# Fitting a minibinder to the strand and helices of YafQ

The site on YafQ, a bacterial mRNA interferase, posed a mixed chemical problem. It presented a strand with backbone groups open to hydrogen bonding, beside helices where nonpolar side chains lay among charged ones, mostly lysine and arginine. A binder had to cover this surface while compensating for the water it displaced.

Target sequence: MLKPIYTRQFAKDLKKMQKPGKSPKKIKNIMDDLVNEIPLDVKHRDHKLIGYYKGRRECHVEADWLLIYKATEKEIIFERTGTHSDLFD

Starting 64-residue minibinder: QNESNNLEDVTEAELESARREALAMIDSAEIVITGEDGEGDDDIRYIIATIAALAILAARRRAQ

Computed backbone of the complex, before any changes:
């Protein structure tokens, strides 16, 4: 089980994503799996990022709802979440 | 009686208790919030504590 670390921006991102049709249960379930080192289902398209986010990973909570995180052997940092536009534009 | 036991798995009291535990874990640095202090610190702590409480509850049920 990894030690969870949360960024202040991640919390702000979560608040912004509290909209009709966006269930926090979906992202919570993915985060729980990541903390417990349970491999994500392939549908979440978990992969490494490059550029500014080098060293981080991205997975898809939904088609246009992303989670950006960084995991080590002991810790996991939940850095950002949101739409592709919010995170990359 | 039966009503009270049916809700022990998922209750407001259970969530509140787990949230208080998550807040204590933040204070002891078992849960870390990183980044510069800023506006809305009480909102940030509450949001993180709520997400962490849900994860704590899920992990406890898996361990049973």
């Amino acid at each position: 089980m990894l030690k969870p670390i949360y960024t202040r921006q991640f919390a702000k991102d979560l608040k912004k994503m509290q909209k009709p049709g966006k269930s926090p249960k979906k992202i919570k379930n993915i985060m729980d799996d990541l903390v417990n080192e349970i491999p994500l289902d392939v549908k979440h398209r978990d992969h490494k990022l490059i550029g500014y986010y080098k060293g981080r990973r991205e997975c898809h909570v939904e088609a246009d709802w992303l989670l950006i995180y960084k995991a080590t052997e002991k810790e996991i940092i939940f850095e950002r979440t949101g739409t592709h536009s919010d995170l990359f534009d | 009686q039966n009503e009270s036991n049916n809700l022990e798995d998922v209750t407001e009291a259970e969530l509140e208790s787990a949230r208080r535990e998550a807040l204590a874990m933040i204070d002891s640095a078992e849960i870390v919030i990183t980044g510069e202090d800023g506006e809305g610190d009480d909102d940030i702590r509450y949001i993180i504590a709520t997400i962490a409480a849900l994860a704590i509850l899920a992990a406890r049920r898996r361990a049973q």

Every structure and binding outcome here was a prediction from a modelled interface, and none was measured.

In the starting model, a binder loop ran along the target strand from Lys3 to Tyr6 and on to Arg8, while the binder's second helix lay across the target's helices. Each step mutated the template, meaning the best design up to that point, and was judged against it.

## 1. I48T

Binder Ile48, in the second helix, rested against target Tyr6 and Ala11. I48T was predicted to make the binder bind far worse. The variant could not be placed reliably on the target. Threonine is smaller and more polar, and probably suited this nonpolar patch poorly.

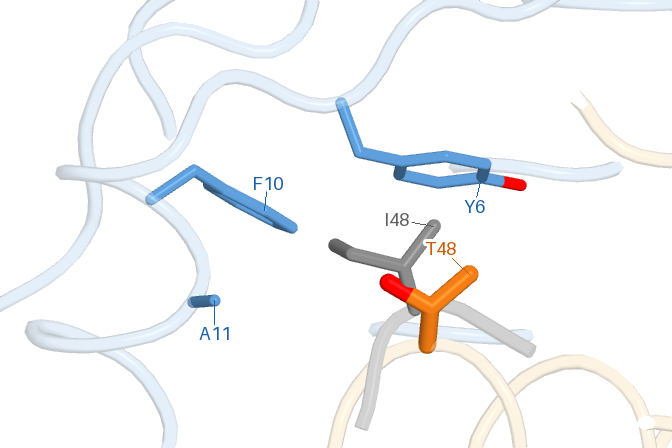
I48T near target Tyr6, Phe10 and Ala11, with the old side chain in gray, the new one in orange and target residues in blue. Only one of the repeated predictions is pictured each time, with dashes for its possible hydrogen bonds; the discussion ignores those that don't recur across predictions.

## 2. A29T

Ala29, in the binder loop, made a backbone hydrogen bond to target Lys3. Once A29T was made, the modelled interaction stayed about as strong, and the template was retained. The bond persisted, presumably because it did not depend on the side chain.

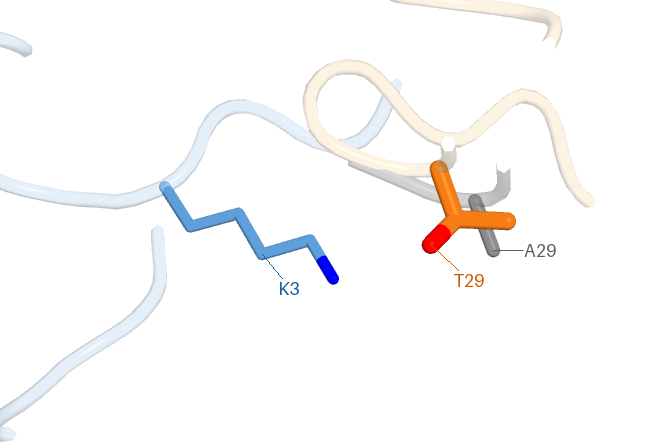
A29T beside target Lys3.

## 3. I31F

The binder's loop residue Ile31 leaned on target Tyr6. The prediction was that I31F weakened binding severely. No dependable bound arrangement emerged. Phenylalanine is also hydrophobic, so the trouble may have been the size and shape of its rigid ring.

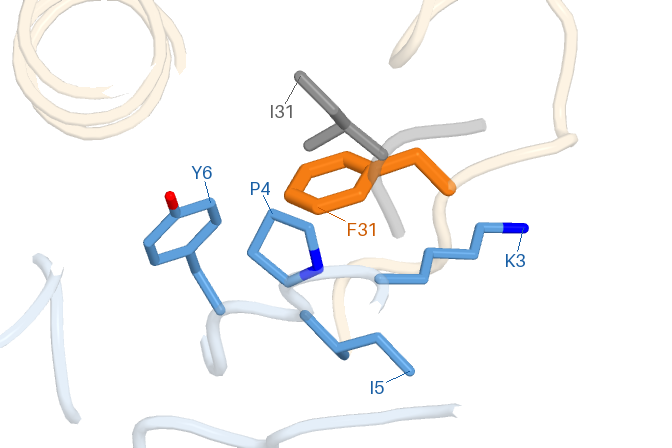
I31F with target Lys3, Pro4, Ile5 and Tyr6.

## 4. D37E

D37E lengthened a binder loop acid that only grazed target Arg8. Relative to the template, predicted affinity was raised, and this variant became the template. Glu37 also made little contact in this model, so the contacts did not explain the gain. Longer reach toward the positive charge was one possibility.

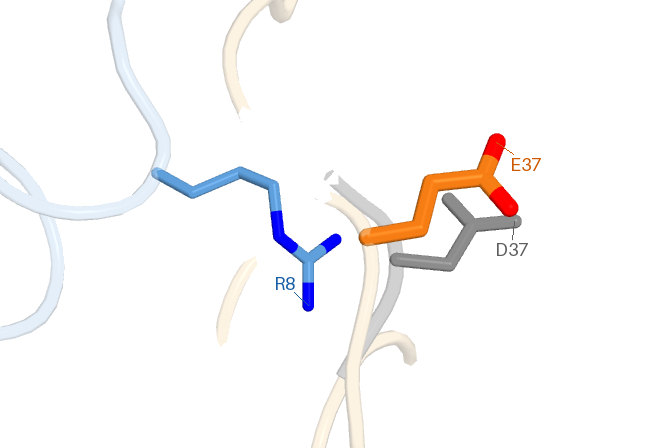
D37E beside target Arg8.

## 5. E30M and G38W

In the binder loop, Glu30 brushed target Lys3 and Pro4, and Gly38 now brushed Arg8. Together, E30M and G38W made predicted binding far worse. No trustworthy complex was obtained. Replacing a flexible glycine or removing an acid near a lysine could have been responsible, but the two were not separated.

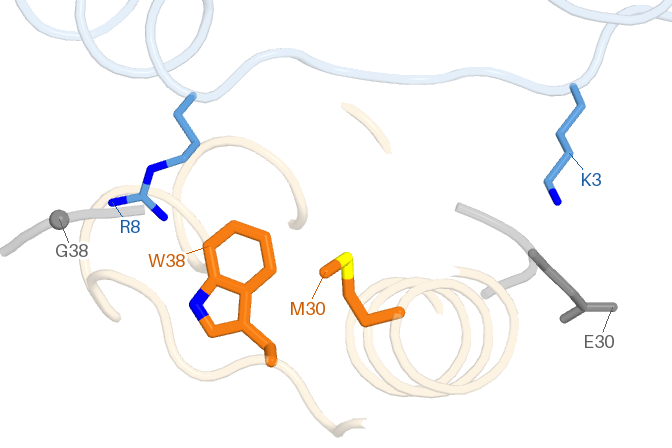
The E30M and G38W variant laid onto the template's pose, with target Lys3 and Arg8.

## 6. I48W

I48W put a large ring where binder Ile48 met target Tyr6 and Ala11. Once it was made, the predicted interaction was badly undermined, with no convincing placement of the binder. Taken with I48T, this suggested a snug space suited to a medium-sized nonpolar side chain.

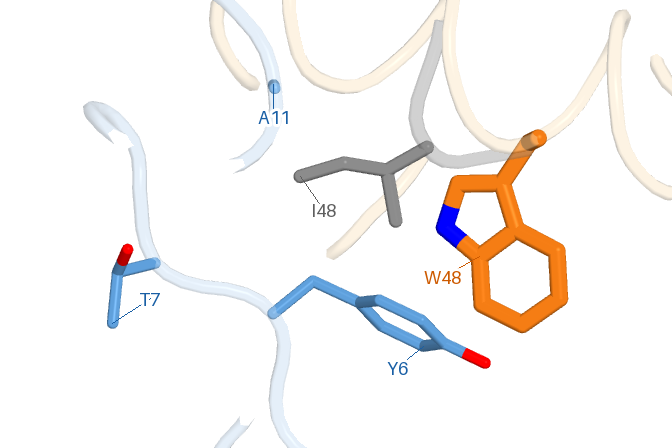
I48W with target Tyr6, Thr7 and Ala11.

## 7. I44W

Ile44, on the binder's second helix, sat against target Arg8 and Ala11. I44W was expected to weaken binding and was dropped. Trp44 kept Arg8 but lost Ala11. Binder Leu54 gained target Pro24, while binder Ala29 lost its bond to Lys3 and binder Asp41 its salt bridge to Arg8. The bulky ring probably shifted the binder's seating.

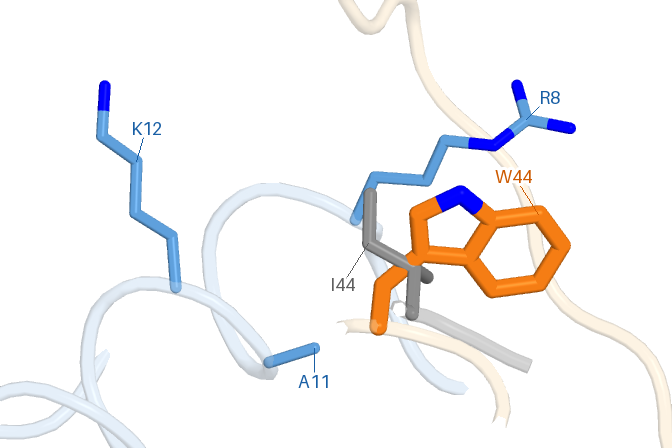
I44W among target Arg8, Ala11 and Lys12.

## 8. D43E

D43E extended a binder helix residue that formed a salt bridge with target Lys15. Computed affinity rose relative to the template, and the mutation was carried forward. Glu43 kept the bridge and also lay against the lysine. The extra methylene likely improved the fit, and glutamate generally suits helices better than aspartate.

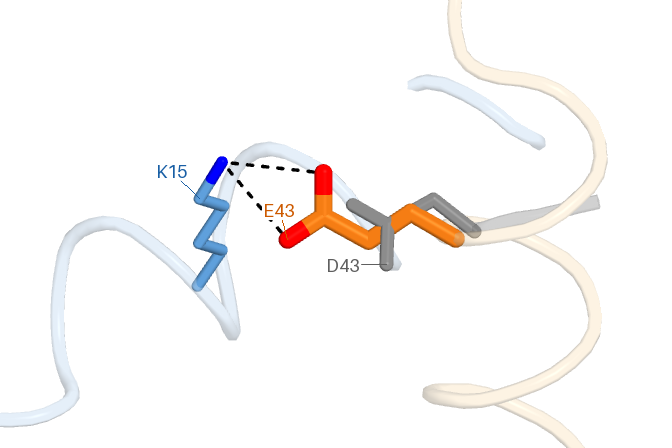
D43E beside target Lys15.

## 9. A29G

A29G removed the methyl group of binder Ala29, whose backbone bonded to target Lys3. The variant was predicted to bind much like the template and was not adopted. Gly29 kept the bond, again suggesting that the methyl contributed little.

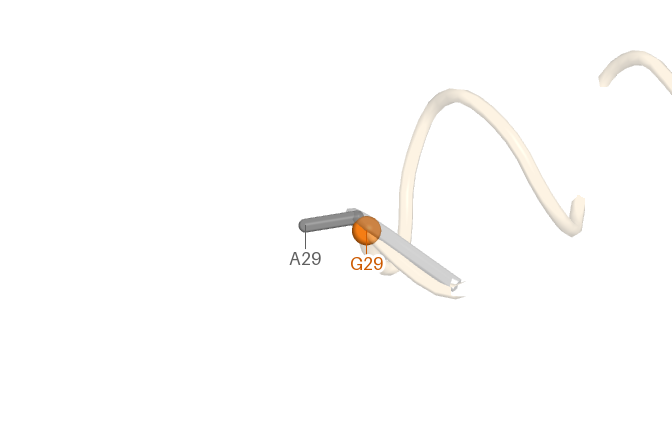
A29G, with no target residue near enough to be drawn.

## 10. D41E and A55L

On the binder's second helix, Asp41 formed a salt bridge with target Arg8, and Ala55 scarcely reached target Lys28 and Asp32. Once D41E and A55L were made, the modelled interaction was greatly strengthened, and both entered the template.

Glu41 kept the bridge and added packing against Arg8, while Leu55 nestled against target Lys28, Met31 and Asp32. Binder Arg62 gained a salt bridge to Asp32, and binder Ile47 lost contact with target Lys15. Leucine plausibly filled space that alanine had left empty, but neither mutation was tested alone.

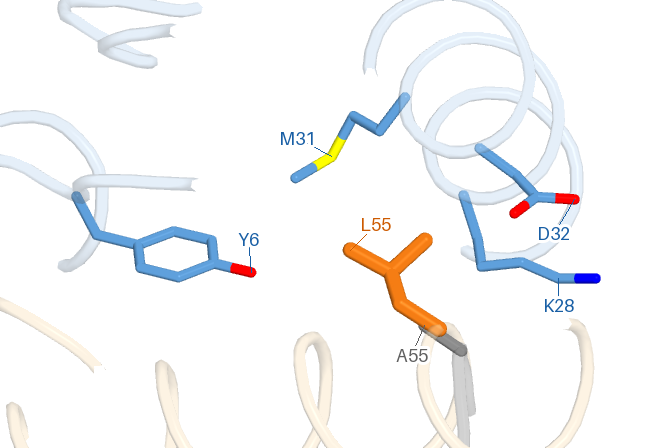
A55L with target Tyr6, Lys28, Met31 and Asp32.

## 11. A29L and G35N

In the binder loop, Ala29 now only skimmed target Lys3, and Gly35 made a backbone hydrogen bond to target Arg8. The prediction was that A29L with G35N weakened binding.

Leu29 regained the backbone bond to Lys3, while Asn35 touched Arg8 without the hydrogen bond. Binder Leu7 and Ile47 picked up target Lys25 and Lys15, respectively. However, binder Ile33 lost its packing with Arg8, as did binder Thr34 with target Ile5 and Thr7. Losing glycine may have distorted the loop, though Leu29 could not be ruled out.

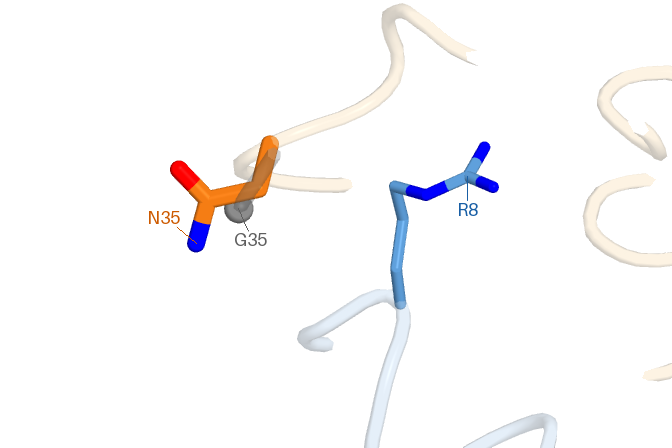
G35N beside target Arg8.

## 12. I51M and L55I

I51M and L55I altered the binder helix where Ile51 touched target Tyr6, Lys28 and Met31, and Leu55 touched Lys28, Met31 and Asp32. Predicted affinity was essentially unmoved, so the template stood. Met51 traded Tyr6 for target Leu14, Ile55 kept the same partners, and binder Val32 added a backbone bond to target Pro4. This patch seemed to accept different nonpolar shapes of similar size.

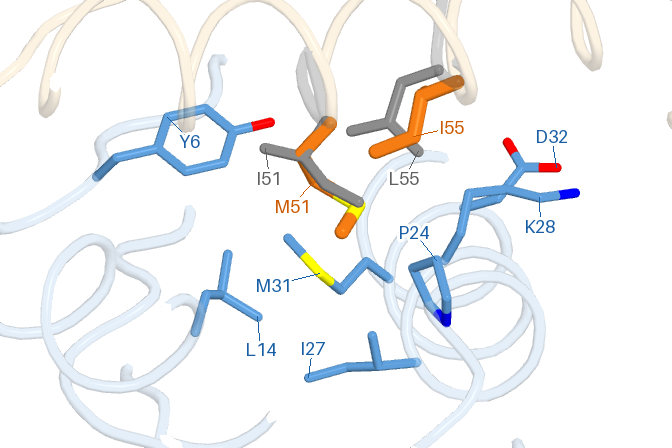
I51M and L55I amid target residues including Tyr6, Leu14, Lys28, Met31 and Asp32.

## 13. E41Q

Binder Glu41 lay along target Arg8 and paired with its charge. E41Q made no real difference to predicted binding and was not kept. Gln41 hardly contacted Arg8, which suggested that this salt bridge was dispensable, perhaps because other binder acids lay nearby.

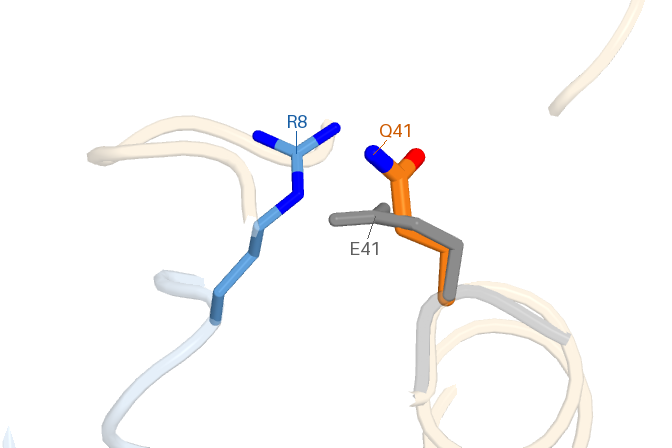
E41Q beside target Arg8.

## 14. I33L and E41Q

Binder Ile33, in the loop, and the salt-bridging Glu41 both rested on target Arg8. With I33L and E41Q made, the computed interaction was about preserved, and the template stayed. Leu33 still touched Arg8, and Gln41 hydrogen-bonded to it. Binder Ile44 gained target Lys12, and binder Ile47 gained Lys15. Neutral contacts apparently served about as well as the charge pair.

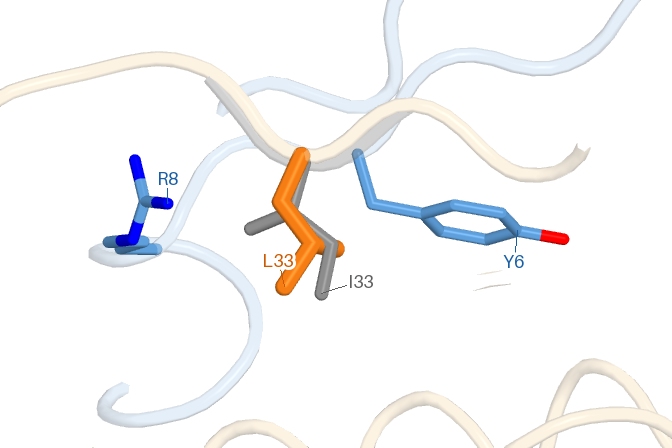
I33L with target Tyr6 and Arg8.

## 15. L54E

Leu54, on the binder helix, leaned against target Lys28. L54E was expected to leave binding about unchanged and was not carried forward. Glu54 kept the contact and added a salt bridge, but binder Leu55 lost touch with Lys28. That loss, or the cost of desolvating the charges, may have offset the new bridge.

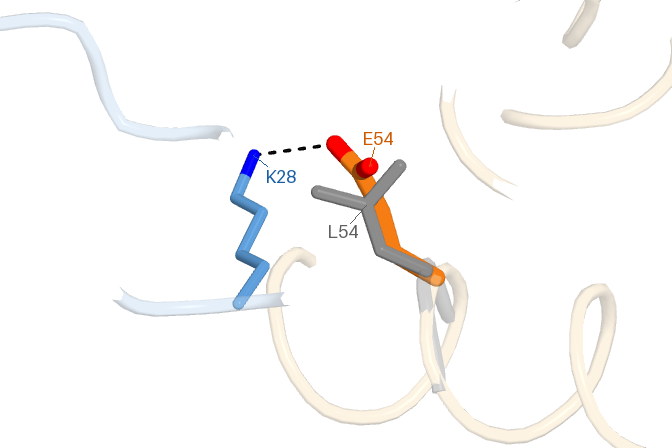
L54E beside target Lys28.

## 16. A29Y and R62S

This step paired A29Y, where the binder loop grazed target Lys3, with R62S, where its helix formed a salt bridge to target Asp32. Predicted affinity fell far below the template's. Tyr29 remained marginal, and Ser62 made no lasting contact. Binder Leu55 lost target Met31, although binder Ile47 gained Lys15. Losing the bridge may have loosened this end of the helix, but the tyrosine could also have contributed.

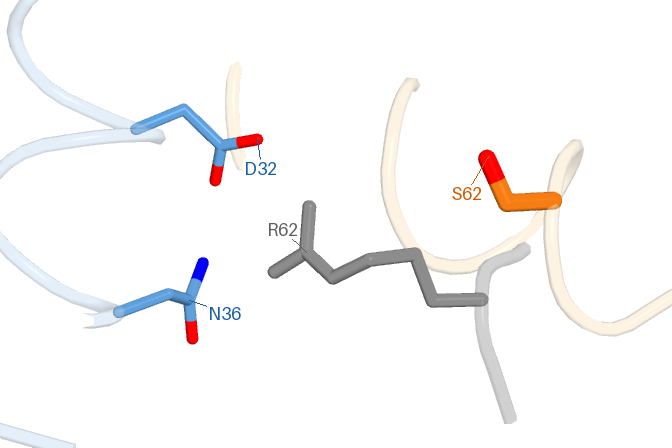
R62S with target Asp32 and Asn36.

## 17. E30Q

The binder's loop residue Glu30 lay at the fringe of target Lys3. With E30Q, the binder was predicted to bind about as before, and the template was kept. Gln30 was equally peripheral, so the charge probably mattered little.

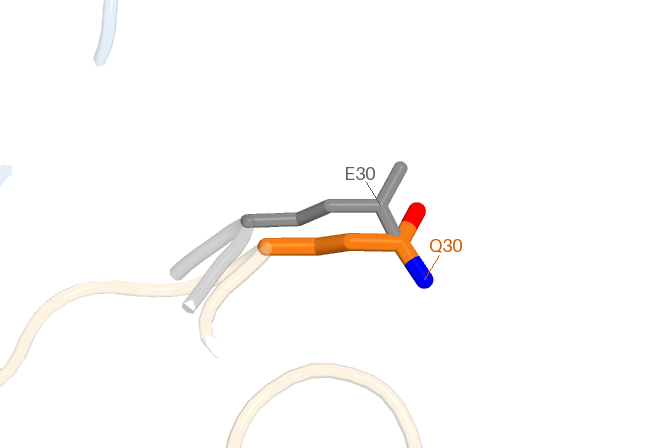
E30Q, with no target residue within drawing range.

## 18. V32W

Binder Val32, in the loop, touched target Ile5 and paired its backbone with that of Tyr6. After V32W, the modelled interaction held roughly level, leaving the template in place. Trp32 kept these contacts and also reached target Lys3. The position seemed open enough to accept a large ring without profiting from it.

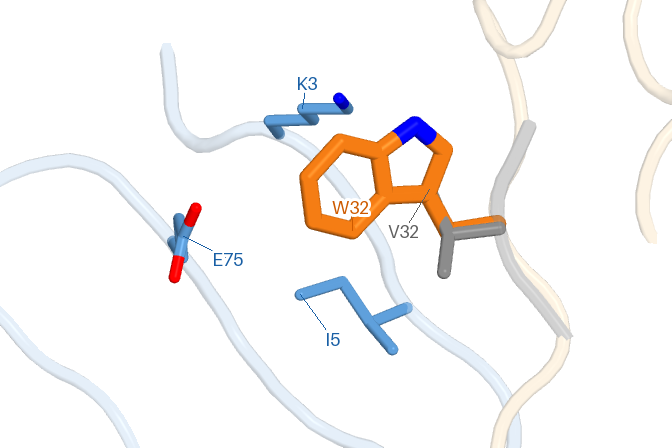
V32W with target Lys3, Ile5 and Glu75.

## 19. E36D

Binder Glu36, in the loop, made only glancing contact with target Arg8. The prediction was that E36D left binding much the same, and it was not adopted. Asp36 was just as loosely engaged, so side-chain length appeared unimportant here.

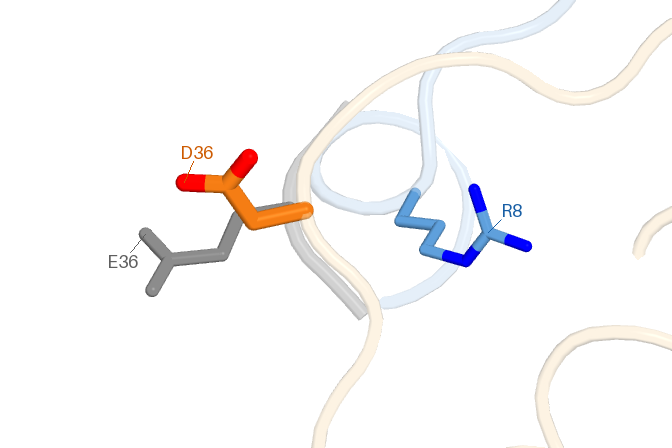
E36D beside target Arg8.

## The resulting design and the target's preferences

The best design was the template from step 10, carrying D37E, D41E, D43E and A55L. It was predicted to bind far better than the start, with a confidently modelled interface in which binder Glu37 now formed a salt bridge with target Arg8.

Final sequence: QNESNNLEDVTEAELESARREALAMIDSAEIVITGEEGEGEDEIRYIIATIAALLILAARRRAQ

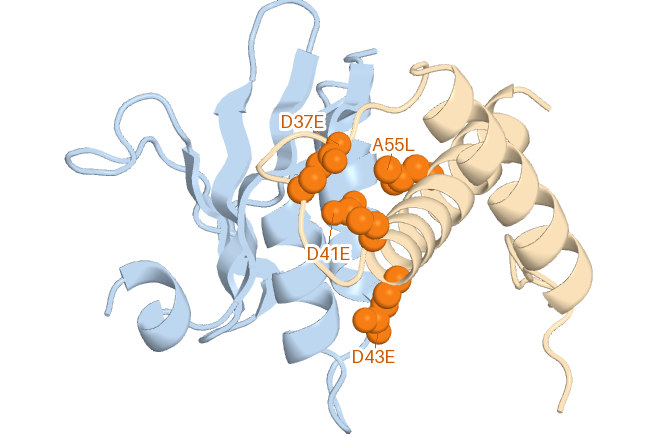
The whole final complex, with the target in pale blue, the binder in pale orange and side chains that differ from the start as orange spheres.

The predictions favored a binder loop whose Val32 and Thr34 paired backbone to backbone with the target at Tyr6 and Arg8. Beside it, medium-sized aliphatic side chains carried the packing. Binder Ile31, Ile44, Ile47 and Ile48 covered target Tyr6, Arg8, Ala11 and Leu14, while binder Ile51 and Leu55 covered target Lys28 and Met31.

Around this core, the favored design placed glutamates at binder positions 37 and 41 toward target Arg8, and at 43 toward Lys15, with binder Arg62 facing target Asp32. Glutamine served about as well at 41, and an extra salt bridge from 54 brought no predicted gain. Binder positions 30, 32 and 36 tolerated the single mutations tried, as did 29 with small residues.

The predictions argued against phenylalanine at binder position 31, tryptophan at 44 or 48, and a small polar residue at 48. On the less certain evidence of paired mutations, they also favored keeping binder Gly35, Gly38 and Arg62, and avoiding bulk at 29.